A phenylalanine on a loop of the target, a DUF806 family protein from Lactobacillaceae, offers its ring to a 94-residue minibinder. All structures and binding changes here are a computational model's predictions, not observations.

Target sequence: MVILIKLPVTQVYEIIKANKSSWIDGLYPENIPNIVDKSGSKTLVLITSVSEPLSGYKNDTFSEISASIQVQIFFSKTISINVLDAQLELMNLLDANGWIIATRYPNVVDPDTEQVTATFSVFKKIKIKRGN

Starting binder: SKKEFKEFLEVLKELIIEEMRYLFKLSPIRRFNLGINGAILLRIRADKETGKFEASVEFKPGAYSKKERKEMREDAEEMFREIKKAFKEILKEN

Predicted structure:
Amino acid sequence: MVILIKLPVTQVYEIIKANKSSWIDGLYPENIPNIVDKSGSKTLVLITSVSEPLSGYKNDTFSEISASIQVQIFFSKTISINVLDAQLELMNLLDANGWIIATRYPNVVDPDTEQVTATFSVFKKIKIKRGN
Amino acid sequence: SKKEFKEFLEVLKELIIEEMRYLFKLSPIRRFNLGINGAILLRIRADKETGKFEASVEFKPGAYSKKERKEMREDAEEMFREIKKAFKEILKEN
Repeated sequence: MVILIKLPVTQVYEIIKANKSSWIDGLYPENIPNIVDKSGSKTLVLITSVSEPLSGYKNDTFSEISASIQVQIFFSKTISINVLDAQLELMNLLDANGWIIATRYPNVVDPDTEQVTATFSVFKKIKIKRGN
Repeated sequence: SKKEFKEFLEVLKELIIEEMRYLFKLSPIRRFNLGINGAILLRIRADKETGKFEASVEFKPGAYSKKERKEMREDAEEMFREIKKAFKEILKEN
């Protein structure tokens, strides 16, 4: 029997959703649906599961999973807050909830629209309780 | 430990199916990239719009014997088939 545990993408989604700041217009796990306006008028946050490097040892005990989650912020073209402050807000929130900040990528600026995208990744080991 | 791995996958299967049902309400694509002991990577991708389901298991080179990897792969493939079945049920609900 599994005791109430959420998988990695859901954990990150729920942490951000529960503490969602007013500057976030939309929050999406895995993909942003086609019906969502992606023209740059809204600030959208995308949470995706990504592969992690395998660095462990052989182990005959199976009690935990590990996962890396990428968070991308597609800032609106009219964003009025400091983009670094917004990114740090999310990074600090996830760190406070047990997610390790693994990588912060350089911001990307679209050369045509000047829309800014900030990207970072987080990592966590999650214990899975089994029925025995 | 073969029994322990299979039992662990049964727990993961339940979690993945429940999460898939929930998150498909928010997004048409679900990806699960789950590491186990830093030596096993489970990858699952399900796309509700195309009906495509892909899954794989990878092992860190040298972490497990050829026999162990074969047995663990068989257990993972069984889990993937059950998750795919649940995915197909979700497709019919929409």

The binder's first helix runs from that ring, Phe62, past the target's Ile65, Ile128 and Leu7 to Thr10. Its first strand makes hydrogen bonds to the target's Ser49, Ser51 and Ser66. Each variant is compared with the parent sequence, the best design so far.

## Variant 1: M72P

M72P leaves predicted binding about the same. Met72, in the binder's second helix, rests against the target's Phe62, whereas proline has no steady partner. The binder's Phe5, Phe8 and Ile36 also cover that ring, which may make methionine dispensable. The parent sequence stays.

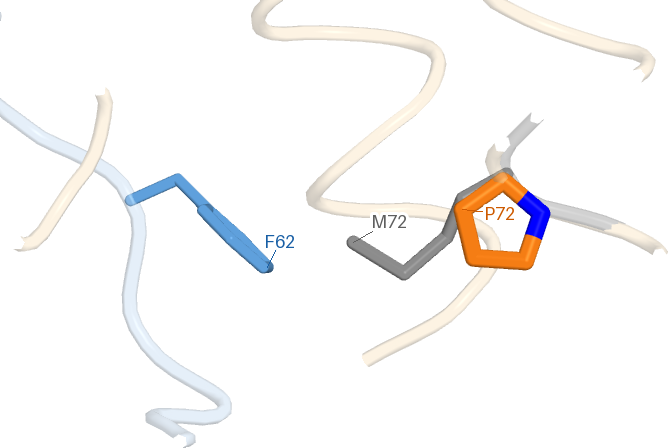
M72P beside Phe62, with the old side chain gray, the new one orange and target residues blue. Throughout, dashed lines are the polar contacts of just the one model drawn; the text goes by what most predictions agree on, which may be fewer bonds.

## Variant 2: I36V+N37I

I36V+N37I ranks worse and is dropped. In the binder's first strand, Val36 trades the target's Phe62 for Glu52, Leu54 and a backbone bond with Ser66. In the following loop, Ile37 reaches the target's Phe62 and Ile65 but gives up asparagine's hydrogen bond to the Thr61 backbone. Losing that polar anchor may be costly, though either mutation could be responsible.

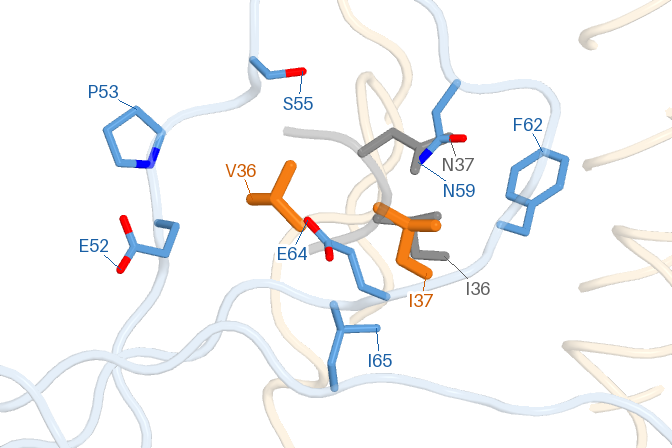
I36V+N37I with the target's Glu52, Asn59, Phe62 and Ile65.

## Variant 3: F8Y+E19L

With F8Y+E19L, predicted binding is far weaker. Both sit in the binder's first helix, where Phe8 nestles against target residues Phe62 through Ile65 and Ile128, and Glu19 hydrogen-bonds to the target's Thr10. Tyrosine adds a hydroxyl in largely nonpolar surroundings, and leucine cannot make glutamate's bond. Either could hurt, but the model cannot place this rejected variant reliably.

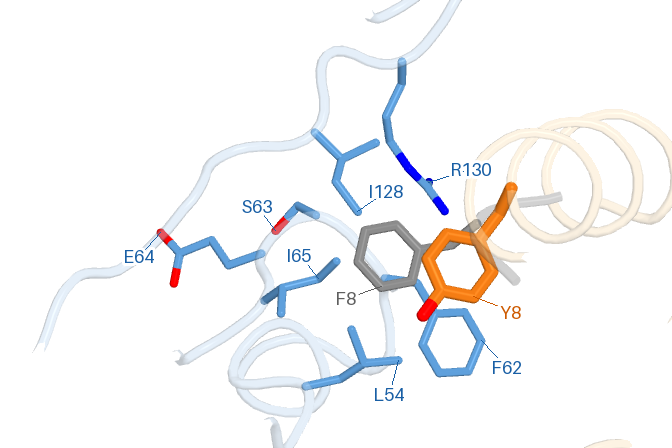
F8Y among the target's Phe62, Glu64, Ile65 and Ile128.

## Variant 4: F59I

F59I ranks level with the parent sequence and is not kept. In the binder's third strand, phenylalanine and isoleucine alike only graze the target's Leu54, so the ring probably contributes little to the interface.

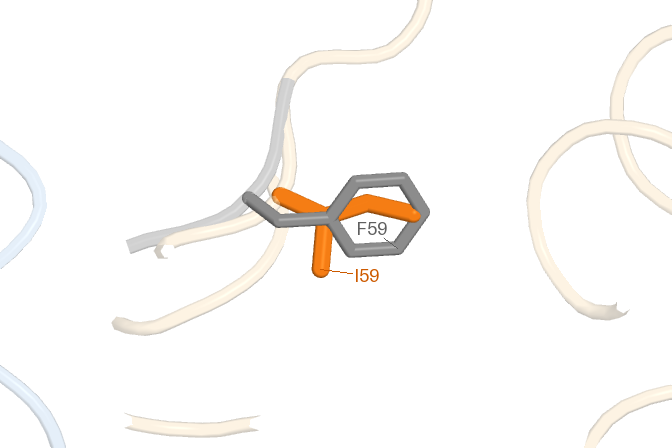
F59I, with no target residue near enough to be drawn.

## Variant 5: P28A+F32H

P28A+F32H is computed to be strongly unfavorable and is discarded. The binder's loop residue Pro28 only brushes the target's Asn31, while Phe32, in the first strand, lies against the target's Leu7. The smaller, more polar histidine may suit leucine poorly, and alanine may loosen the loop. With no dependable model of the complex, both remain guesses.

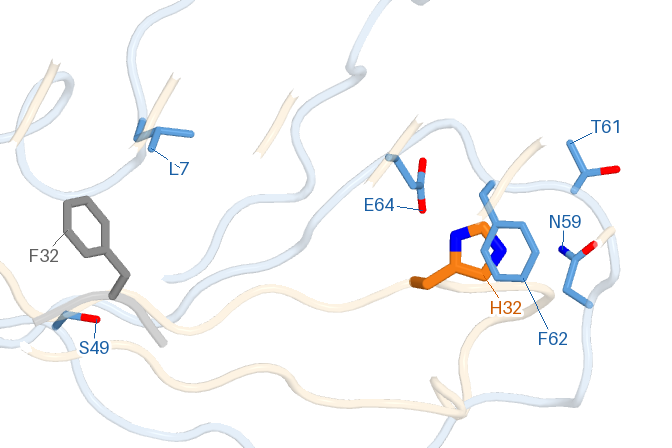
F32H laid onto the earlier design's pose, near the target's Leu7 and Ser49.

## Variant 6: L12Y+Y64A

L12Y+Y64A ranks far worse and goes no further. In the binder's first helix, Leu12 meets the target's Ile65, but the bulkier tyrosine contacts Leu7 instead. Alanine strips the binder's loop residue Tyr64 of its contact with the target's Lys58 and its hydrogen bond to the Asn59 backbone. The binder's Phe8 also loses some contact, suggesting that the helix sits differently.

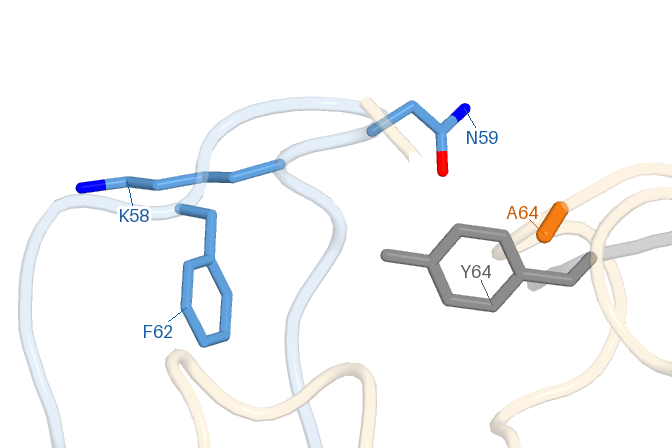
Y64A near the target's Lys58, Asn59 and Phe62.

## Variant 7: R30M

Predicted binding is stronger with R30M, which becomes the parent sequence. Arg30, in the binder's first strand, touches the target's Val9 and forms a salt bridge with its Glu30, while methionine holds no steady contact. The contacts do not explain the gain. Perhaps the bridge is worth little when the binder's Arg31 already pairs with the same glutamate.

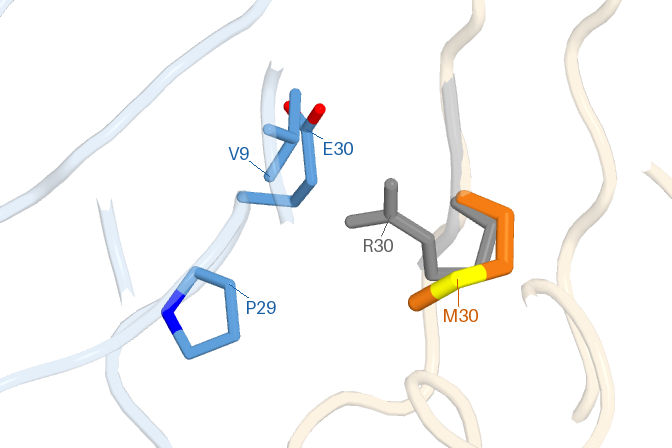
R30M beside the target's Val9, Pro29 and Glu30.

## Variant 8: F5M+L34S

F5M+L34S is computed to be roughly neutral and is left behind. Met5, in the binder's first helix, keeps phenylalanine's contact with the target's Phe62. In the first strand, Ser34 gives up leucine's contact with the target's Pro8 but touches Ile65 and hydrogen-bonds to the Ser66 backbone. The binder's Glu19 loses its bond to the target's Thr10, so gains and losses may cancel.

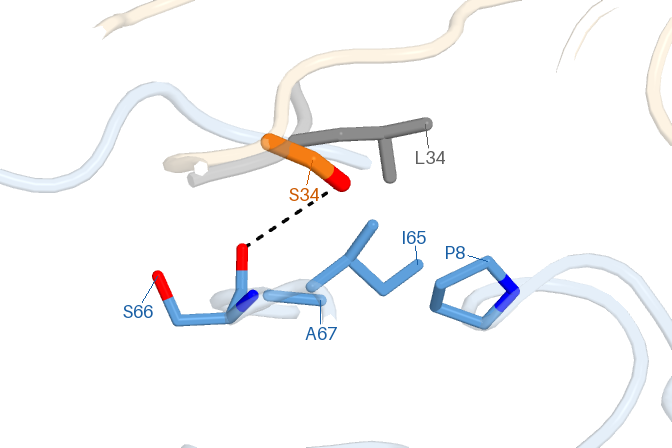
L34S with the target's Pro8, Ile65, Ser66 and Ala67.

## Variant 9: P28D

P28D makes little difference to predicted binding, and the parent sequence stands. Proline in this binder loop leans on the target's Asn31, and aspartate hydrogen-bonds to it through its own backbone, which has the amide hydrogen that proline lacks. Meanwhile a backbone bond to the target's Ser49 shifts from the binder's Asn33 to Arg31. The loop evidently does not require proline.

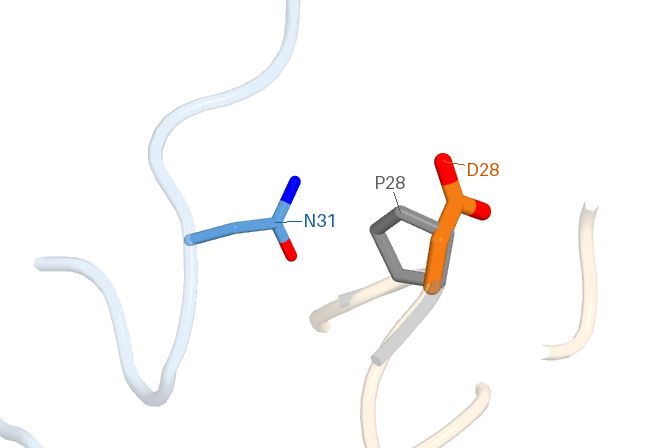
P28D next to the target's Asn31.

## Variant 10: I40K+A63I

For I40K+A63I, predicted binding is weaker, and neither mutation is kept. Lys40, in the binder's second strand, and Ile63, in a loop, reach the target's Phe62 and Lys58 respectively, which the old residues only skim. Yet the binder's Leu12 and Leu15 lose the target's Ile65 and Leu7. The new contacts may be poor compensation for that hydrophobic packing.

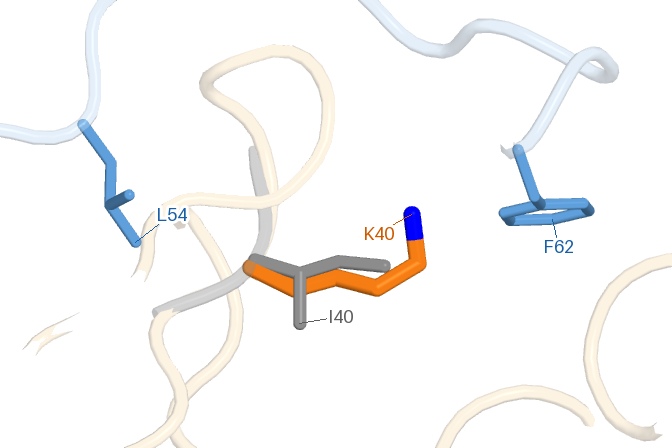
I40K near the target's Leu54 and Phe62.

## Variant 11: A39L

A39L ranks about the same and is not adopted. Alanine in the binder's second strand hardly reaches the target, while leucine extends along its Gly56, Tyr57 and Lys58. The binder's Tyr64 loses its bond to the target's Asn59 backbone, possibly offsetting the extra packing.

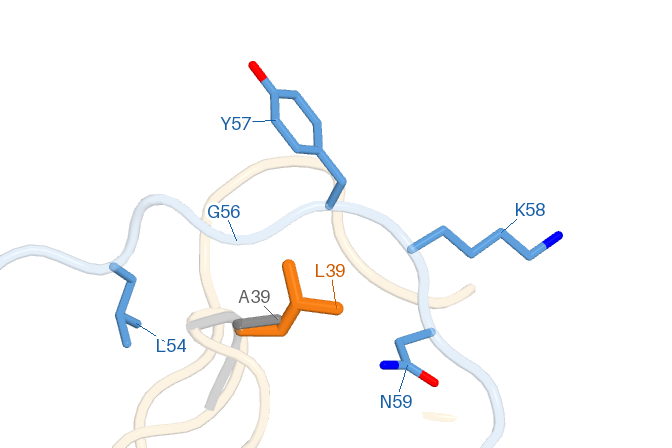
A39L along the target's Gly56, Tyr57 and Lys58.

## Variant 12: L15I+R31N

Predicted binding is essentially unchanged by L15I+R31N, so the parent sequence remains. Ile15, in the binder's first helix, retains the target's Leu7 and Ile128 and adds Ile5, as suits a similarly hydrophobic side chain. In the first strand, Asn31 replaces arginine's salt bridge to the target's Glu30 with a hydrogen bond and also bonds to the Ser49 backbone. A charge here seems optional.

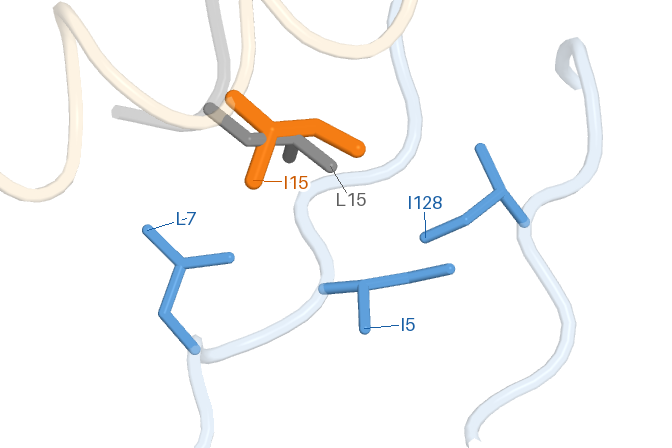
L15I among the target's Ile5, Leu7 and Ile128.

## Variant 13: E19K+M72I

E19K+M72I ranks far worse and is rejected. The binder's Glu19 hydrogen-bonds to the target's Thr10 and Leu7 backbone, whereas lysine scarcely reaches Leu7. Its amine cannot accept hydrogen bonds and may be repelled by the target's nearby Lys6. The binder's Ile72 loses the target's Phe62, but proline did so without penalty, making E19K the likelier cause.

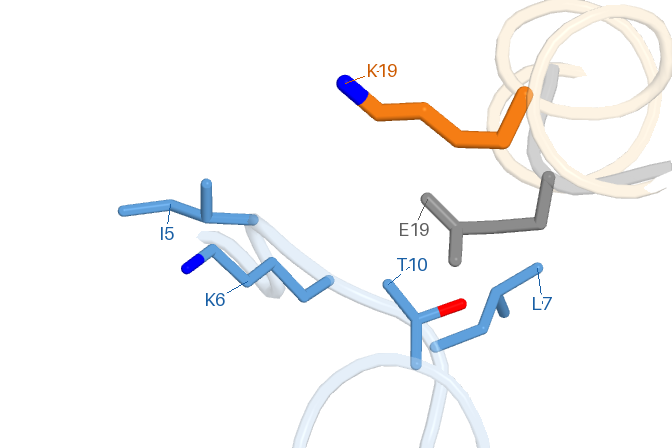
E19K near the target's Lys6, Leu7 and Thr10.

## Variant 14: R31F+G38K

R31F+G38K ranks alongside the parent sequence and is not carried forward. The binder's Phe31 lies against the target's Glu30 without a salt bridge and bonds to Ser49 through its backbone. In the binder's loop, Lys38 preserves glycine's bonds with the target's Ser55 and Gly56. These link backbone to backbone, which probably explains why a long side chain is tolerated.

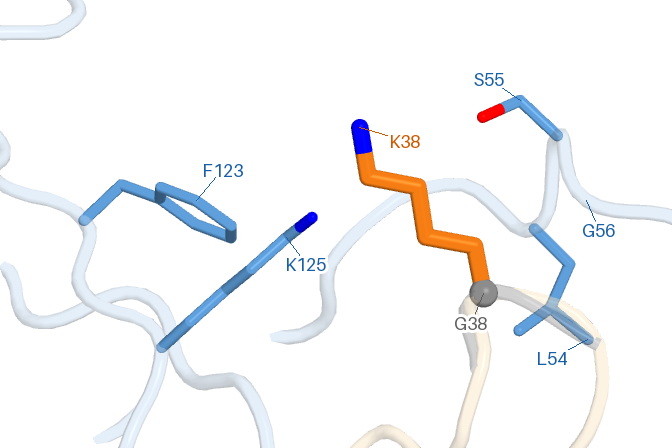
G38K beside the target's Leu54, Ser55 and Gly56.

## Variant 15: I16Y+F59M

I16Y+F59M is computed to be unfavorable and is set aside. Tyr16, in the binder's first helix, still contacts the target's Leu7, and Met59 remains as marginal to the target's Leu54 as phenylalanine. However, the binder's Asn33 loses hydrogen bonds to the target's Ser49 and Ser51. Since position 59 tolerated isoleucine, the bulky tyrosine is the likelier disturbance, though it is not tested alone.

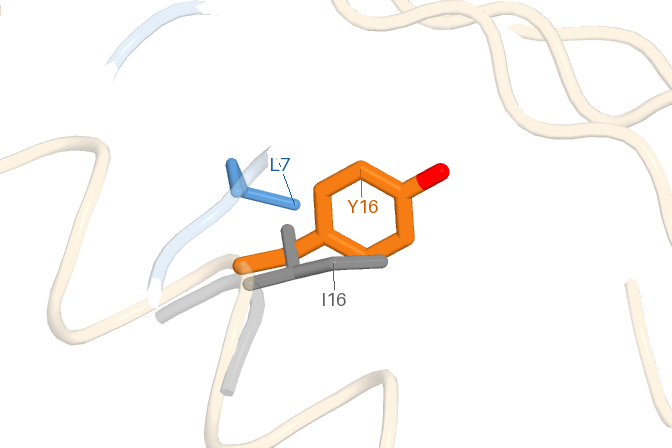
I16Y against the target's Leu7.

## Variant 16: E18Q+F32Y

E18Q+F32Y ranks better and becomes the parent sequence. Position 18, in the binder's first helix, has no steady target contact before or after, and Tyr32 keeps phenylalanine's contact with the target's Leu7. Nearby, the binder's Arg31 gains contact with the target's Ser49, and Leu34 with Ile65. The strand may be seated more snugly, but neither mutation can be credited alone.

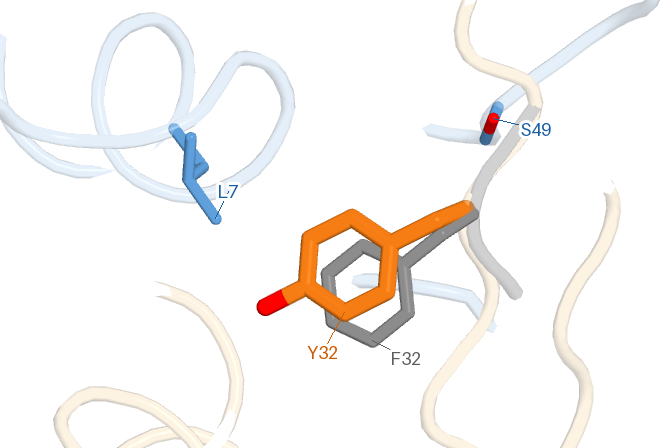
F32Y near the target's Leu7 and Ser49.

## The resulting design

The best design overall carries E18Q+R30M+F32Y. It ranks far better than the start, and its interface is predicted with confidence.

Final binder: SKKEFKEFLEVLKELIIQEMRYLFKLSPIMRYNLGINGAILLRIRADKETGKFEASVEFKPGAYSKKERKEMREDAEEMFREIKKAFKEILKEN

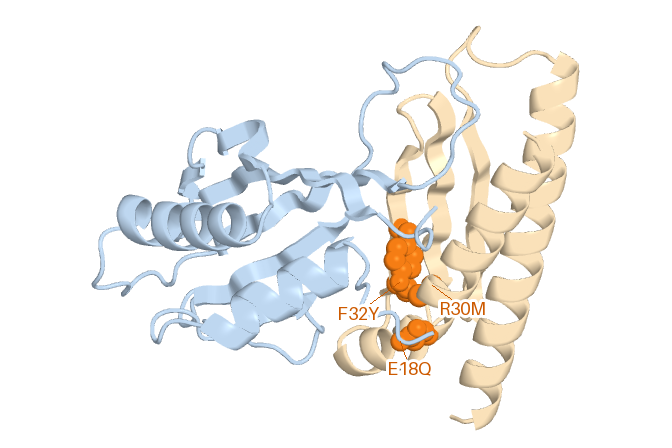
The final complex, with the target pale blue, the binder pale orange and the mutated side chains as orange spheres.

## What this target wants

The predictions favor a hydrophobic helix face, with Phe8 against the target's Phe62, Ile65 and Ile128, and aliphatic side chains at binder positions 12, 15 and 16 covering Ile65, Ile128 and Leu7. Beside Leu7, binder position 32 does well with phenylalanine or tyrosine.

The favored polar anchors are the binder's Glu19, bonding to the target's Thr10 and Leu7 backbone, Asn33 to Ser49 and Ser51, and Asn37 to the Thr61 backbone. Binder positions 35 and 38 add backbone pairing, and Tyr64 rests on the target's Lys58. Salt bridges to the target's Glu30 appear optional, and methionine is preferred over arginine at binder position 30.

The predictions argue against tyrosine at binder positions 8, 12 or 16, leucine or lysine at 19, histidine at 32, isoleucine at 37 and alanine at 64, although each warning comes from paired mutations. Extra contact at the edges brings no predicted gain here when the first helix loses its hydrophobic packing.